The target was an integron-associated effector binding protein domain-containing protein from Bacteria candidate phyla, or possibly one domain of it.

Target sequence: MINKHIIGLKITTTNENNQAQEDINQLRKSFYDQANTELQTFKKEPYTYVVYTNYQGDFQQGNYDCYLGIASESTLTGFASCDIKLEKYQIFDFPYDNPQDTLEARKTIWADQSLKRAYLADLEIYDFEHNRLQIIISTIED

Starting nanobody, numbered sequentially along the chain rather than by an antibody scheme: DVQLVESGGGLVQPGGSLRLSCAASESDFQFYSMAWYRQGPGEQRELVAVIKLFDRTEYADSVKGRFTISRDNAKNMVYLLMSNLRPEDTAVYYCNRLRDEPWGQGTQVTVSS

Co-folded model of the target and the binder:
Amino acid sequence: MINKHIIGLKITTTNENNQAQEDINQLRKSFYDQANTELQTFKKEPYTYVVYTNYQGDFQQGNYDCYLGIASESTLTGFASCDIKLEKYQIFDFPYDNPQDTLEARKTIWADQSLKRAYLADLEIYDFEHNRLQIIISTIED
Amino acid sequence: DVQLVESGGGLVQPGGSLRLSCAASESDFQFYSMAWYRQGPGEQRELVAVIKLFDRTEYADSVKGRFTISRDNAKNMVYLLMSNLRPEDTAVYYCNRLRDEPWGQGTQVTVSS
Repeated sequence: MINKHIIGLKITTTNENNQAQEDINQLRKSFYDQANTELQTFKKEPYTYVVYTNYQGDFQQGNYDCYLGIASESTLTGFASCDIKLEKYQIFDFPYDNPQDTLEARKTIWADQSLKRAYLADLEIYDFEHNRLQIIISTIED
Repeated sequence: DVQLVESGGGLVQPGGSLRLSCAASESDFQFYSMAWYRQGPGEQRELVAVIKLFDRTEYADSVKGRFTISRDNAKNMVYLLMSNLRPEDTAVYYCNRLRDEPWGQGTQVTVSS
């Protein structure tokens, strides 16, 4: 079971017209320019989290929320927060050095024809110190 | 595509120093692990130095203690400071994102007495 409280910055975006790519790039810049240093004191784990959640309508074309932040027991004025509770999921582990490694990791995951996504919440967990990326996909059990 | 332009190579005596420069064209440069590679005559290209997110660095054993990789995110520049150069450091030096393609023209470093 996954049970995490994430604090950081939030956007709402869509995969239409490559909008998510631009919006998430801006989110990343804002996080590292403005938020990351302040949040370090409240960081429960040495990881950076990206959380995709609140999927609306057609999951390929609909809106969803994207959080970039850290796991914490705190909630802070000025930062967004979300609570993630998953009972059914699959975990995928990859090396990470560059943003393109996340793109390659997603291609590997989407090629898995046995994967049945629930679209509850999906996580990317970055361990920059050890060059690892863990991706967690919420799933439905048959 | 990213455009990467290497410069600063030249002829230098053994024991000398050079600083190589790499200019990157993309504004998200700071989020990439950047690397210097080299290719000597008749040899395969080999990894020399890496600079990762938060300026963490790694070096090939053959250059450890003599070469220093650094970056300037405001200028979109990567540098390789080479000290105590040896004839076996003679190669074309290439800058790229770690494990990425394509390659630029590189910059020639020749260490000769």

All structures and binding outcomes described here were predicted computationally, not measured.

The first round made the edit L53M in the binder's CDR2. The starting design, which served as the initial reference, could not be placed reliably on the target, so L53 had no assignable contacts. The variant was predicted to be affinity-enhancing and became the reference. M53 lay against the target's Y32 and F128, suggesting that its flexible, nonpolar side chain suited this pair of aromatic rings.

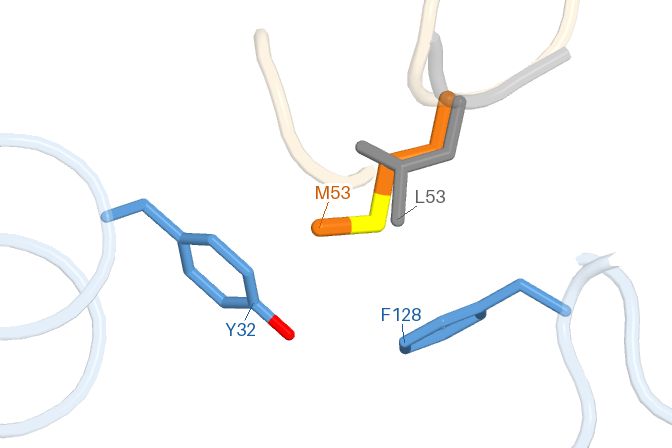
Close-up of L53M with target Y32 and F128, showing the old side chain in gray, the new one in orange and the target's residues in blue. Each close-up shows one of several predicted models, with close polar atoms joined by dashes; the text goes by what most predictions agree on, which may be fewer bonds.

Round two combined S33V in CDR1 with R97K in CDR3. The binder's S33 had rested on target D97 and hydrogen-bonded to its backbone, while its own backbone bonded to target N98; the binder's R97 had only grazed N98. In terms of predicted binding, the pair made the binder far inferior to the reference. No dependable binding arrangement emerged. Valine lacks serine's hydroxyl, which offered a plausible cause, but the two edits could not be separated.

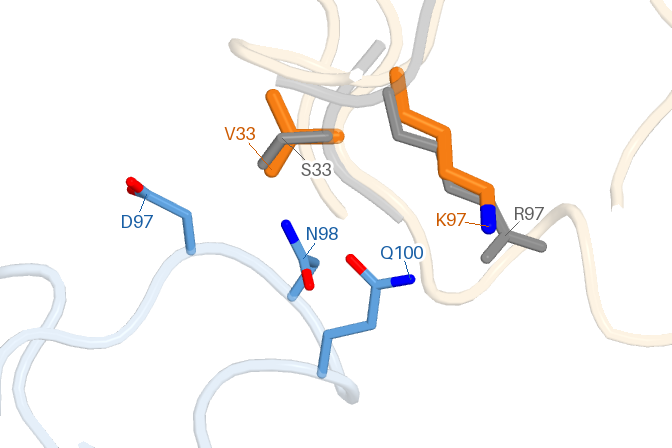
Close-up of S33V and R97K with target D97, N98 and Q100.

Round three introduced M53R, replacing the methionine that lay against target Y32 and F128. The model indicated that the edit weakened the interface. Arginine still touched both rings and added a hydrogen bond to Y32, but the binder's S33 no longer rested on target D97. The new bond probably did not repay the cost of holding a charge against a largely nonpolar surface.

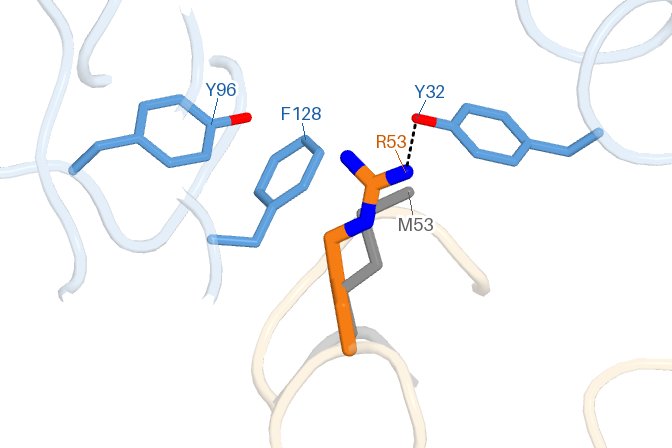
Close-up of M53R with target Y32, Y96 and F128.

In round four, M53K put lysine in place of the same methionine beside target Y32 and F128. The variant was predicted to be strongly affinity-lowering. The binder could no longer be positioned with any certainty. Lysine resembles methionine in length and flexibility, so its charge was the likely problem, and it lacks the flat guanidinium group that may have let arginine partly accommodate the rings.

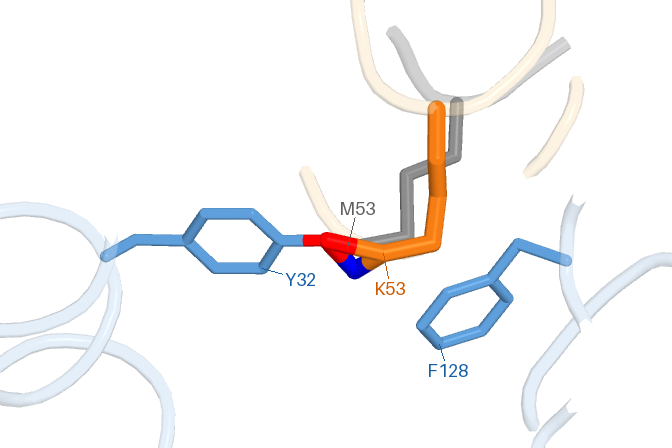
Close-up of M53K with target Y32 and F128.

Round five turned to CDR1 with D28Y, at an aspartate that had formed a salt bridge with the target's R28. The edit was expected to make the binder superior to the reference, and it was carried forward. Tyrosine gave up the salt bridge but hydrogen-bonded to E22 and Q26 and lay against N25, all on a target helix. A large ring with a polar tip apparently gained more along this helix than the ion pair had supplied.

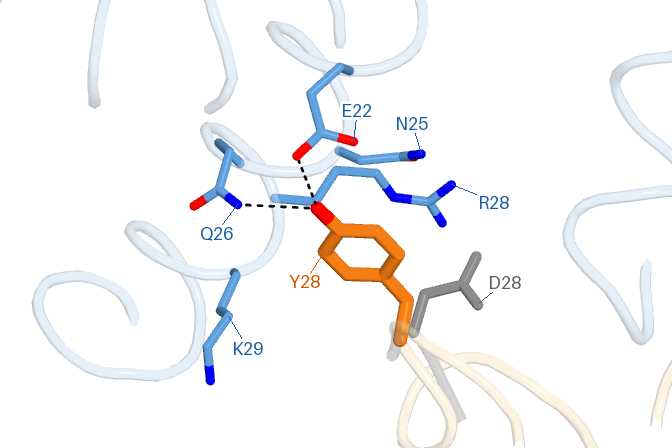
Close-up of D28Y with target E22, N25, Q26, R28 and K29.

Round six paired K52R in CDR2 with R97V in CDR3. The binder's K52 had made a salt bridge with target D97 and a hydrogen bond to N131, while its R97 had brushed target Q100. According to the model, the pair strengthened the interface, and both edits entered the reference. R52 kept both of lysine's interactions and also rested against N131, whereas V97 only skimmed target N98. Arginine's broader head group may have fitted better, but neither edit was tested alone, so the gain belonged to the pair.

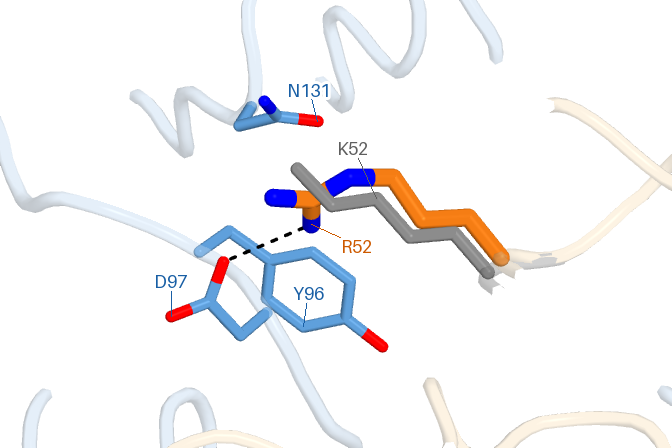
Close-up of K52R with target Y96, D97 and N131.

In round seven, M53L returned the original leucine to the position where methionine touched target Y32 and F128. The variant was computed to be affinity-lowering. Leucine retained F128 but lost Y32. Nonpolar character alone thus seemed insufficient, and methionine's longer, unbranched chain was probably what let it span both rings.

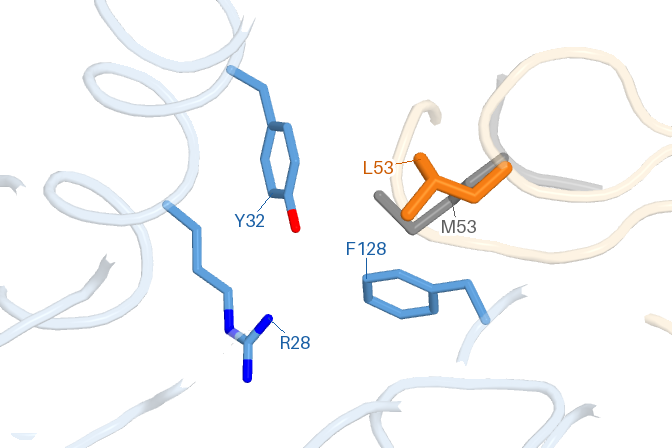
Close-up of M53L with target R28, Y32 and F128.

Round eight applied R56G in CDR2. The arginine had hydrogen-bonded to the backbone of target F128 and E129, lain along E129 and bonded to N131 on the adjoining strand. For binding the target, the edit was predicted to leave the binder inferior to the reference. Glycine made no lasting contact, and the loss of the side chain's hydrogen bonds was the simplest explanation.

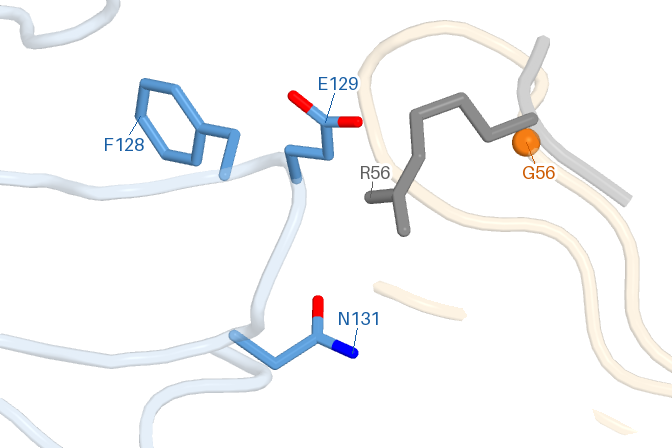
Close-up of R56G with target F128, E129 and N131.

Round nine substituted the same arginine through R56Y, again at its contacts with target F128, E129 and N131. The modelled interface was weakened. Tyrosine leaned on F128 and E129 but reproduced none of the hydrogen bonds. Bulk evidently could not stand in for arginine's several donor groups, which are well suited to exposed backbone carbonyls.

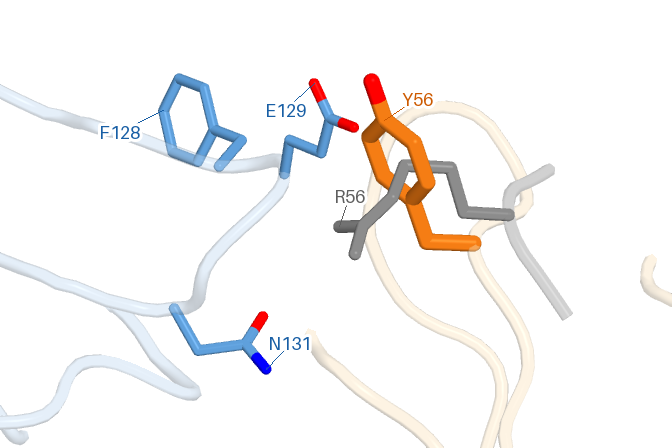
Close-up of R56Y with target F128, E129 and N131.

Round ten made the CDR2 edit F54I, at a phenylalanine that shared target Y32 and F128 with the binder's M53. The prediction classed the variant as affinity-lowering. Isoleucine touched F128 but not Y32. As with leucine at the neighboring position, a shorter, branched side chain appeared unable to cover both aromatic residues.

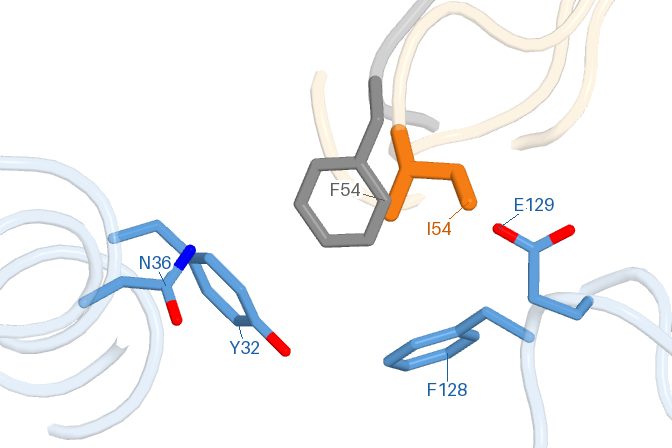
Close-up of F54I with target Y32, N36, F128 and E129.

Round eleven combined R56A with D100I in CDR3. The binder's R56 had held target F128, E129 and N131, while its D100 had made only glancing contact with target Q100. Together the edits were expected to make the binder inferior to the reference. Neither new residue engaged the target consistently. Losing the arginine could have accounted for the result, given the earlier edits there, although the effect of D100I remained unknown.

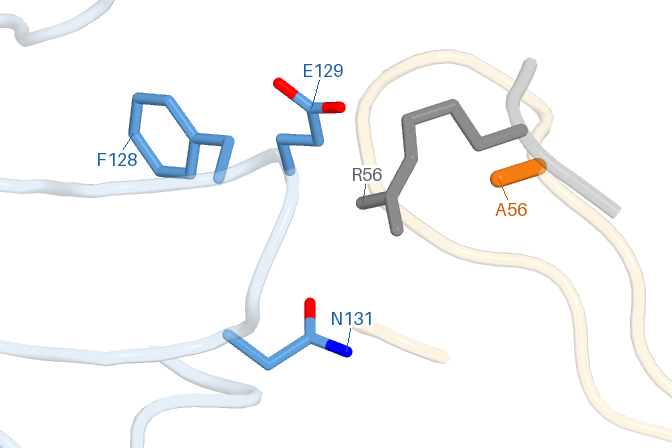
Close-up of R56A with target F128, E129 and N131.

In round twelve, Y28R replaced the binder tyrosine that bonded to target E22 and Q26 and rested on N25. The model suggested a weaker interface. Arginine kept the contact with N25 but formed neither hydrogen bond, nor a salt bridge with E22. Its flexible chain may have presented polar groups less precisely than the rigid ring, and the target's nearby R28 and K29 may have disfavored another positive charge.

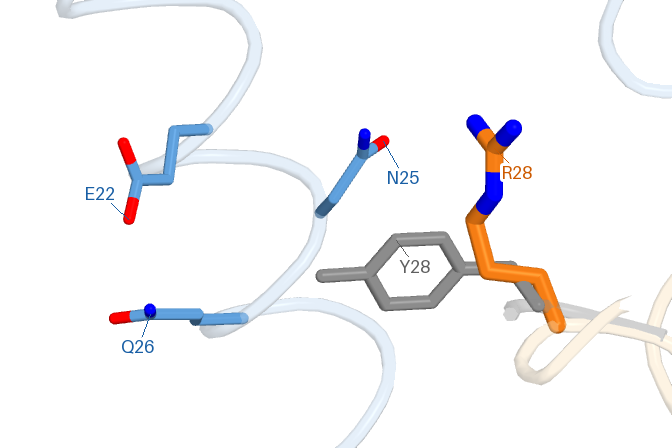
Close-up of Y28R with target E22, N25 and Q26.

Round thirteen introduced V97L at the CDR3 valine that had just skimmed target N98. The variant was predicted to lower affinity. The backbone of L97 now hydrogen-bonded to N98, but the binder's L98 lost its own backbone bond to that residue, and its R99 lost a salt bridge with target D97. New contacts appeared between binder F31 and target P99 and between binder R99 and target Q100. The larger side chain seemed to have shifted CDR3, trading polar anchors for less useful surface contact.

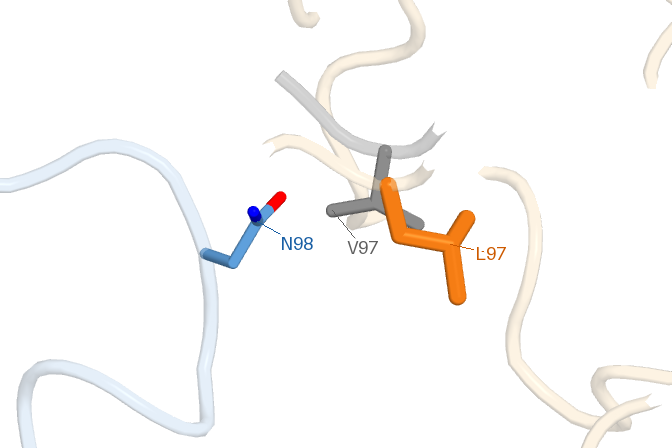
Close-up of V97L with target N98.

Round fourteen made the edit Y28G, at the binder tyrosine that engaged target E22, N25 and Q26. In computed binding, the variant was inferior to the reference. Glycine merely grazed target K29. With aspartate and arginine also falling short, the result supported the inference that this position benefited from a side chain able both to lie along the helix and to hydrogen-bond to it.

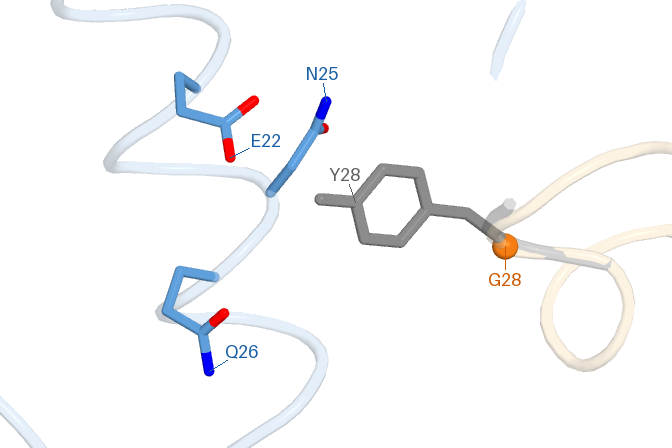
Close-up of Y28G with target E22, N25 and Q26.

Round fifteen applied S33I to the binder serine that bonded to the backbone of target D97 and, through its own backbone, to N98. The model indicated a greatly weakened interface. Isoleucine kept the backbone bond to N98 and pressed against D97, but the hydrogen bond to D97 was gone. Elsewhere, binder R52 no longer rested on target N131, while binder R56 gained a salt bridge with target E129. The position probably required a small hydroxyl-bearing residue, which also fitted the outcome when S33V accompanied R97K.

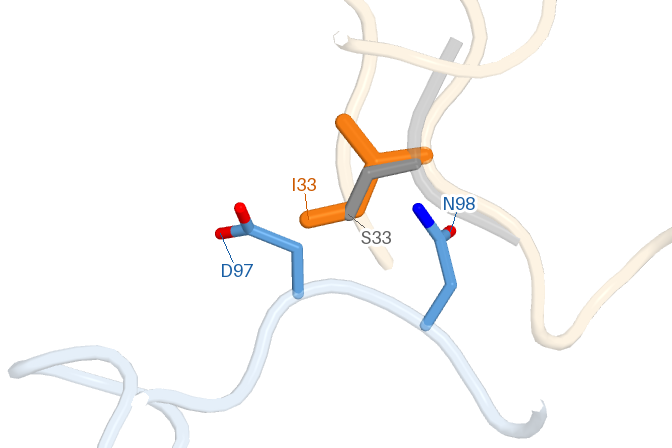
Close-up of S33I with target D97 and N98.

In round sixteen, F31V replaced a CDR1 phenylalanine that lay across target R28, K29 and Y32. The edit was computed to be affinity-lowering. Valine kept target Y32 and reached P99 but lost R28 and K29. The binder's Y28 came to rest on target R28 and gave up its hydrogen bonds to E22 and Q26, while binder Q30 gained one to target D33. The large ring had apparently both covered the helix and helped hold CDR1 in position.

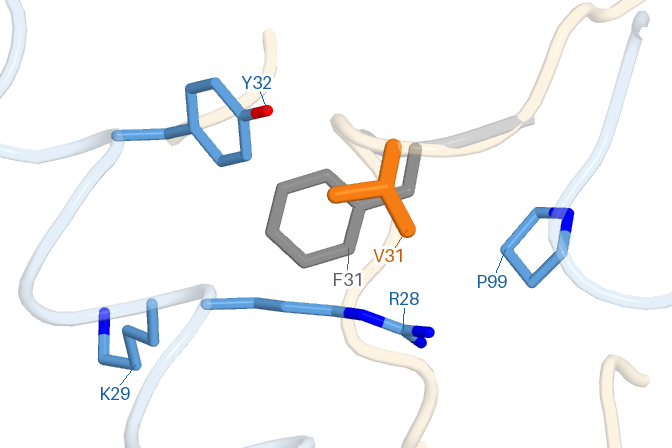
Close-up of F31V with target R28, K29, Y32 and P99.

The best design overall was the reference established in round six, carrying D28Y, K52R, L53M and R97V. It was predicted to bind far better than the starting nanobody, and its interface was modelled with confidence.

Final sequence: DVQLVESGGGLVQPGGSLRLSCAASESYFQFYSMAWYRQGPGEQRELVAVIRMFDRTEYADSVKGRFTISRDNAKNMVYLLMSNLRPEDTAVYYCNVLRDEPWGQGTQVTVSS

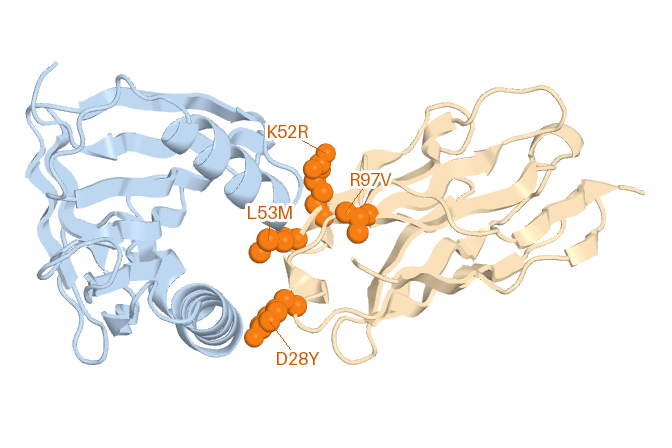
The whole final complex, with the target in pale blue, the binder in pale orange and the side chains that differ from the start as orange spheres.

The predictions favored a binder that met three parts of this target with different chemistry. Along the helix from E22 to Y32, they favored aromatic residues in CDR1: tyrosine at binder position 28 to hydrogen-bond to E22 and Q26, and phenylalanine at 31 to cover R28, K29 and Y32. At the aromatic patch formed by target Y32 and F128, they favored uncharged side chains able to reach both rings, namely methionine at 53 and phenylalanine at 54. At the target's polar loops, they favored well-placed hydrogen bonds and salt bridges: serine at 33 against the D97 backbone, arginine at 56 against F128, E129 and N131, and arginine at 52 between D97 and N131, the last supported only jointly with valine at 97. The binder's Y32, L98 and R99 completed the contact with target D97, N98 and P99, although they were never varied.

The predictions disfavored a positive charge at binder position 53, shorter branched residues at 31, 53 or 54, and the tested replacements for Y28 and R56. They also disfavored leucine in place of V97, which appeared to disturb its neighbors. The largest predicted losses came with lysine at 53 and with designs that placed a branched, nonpolar side chain at 33.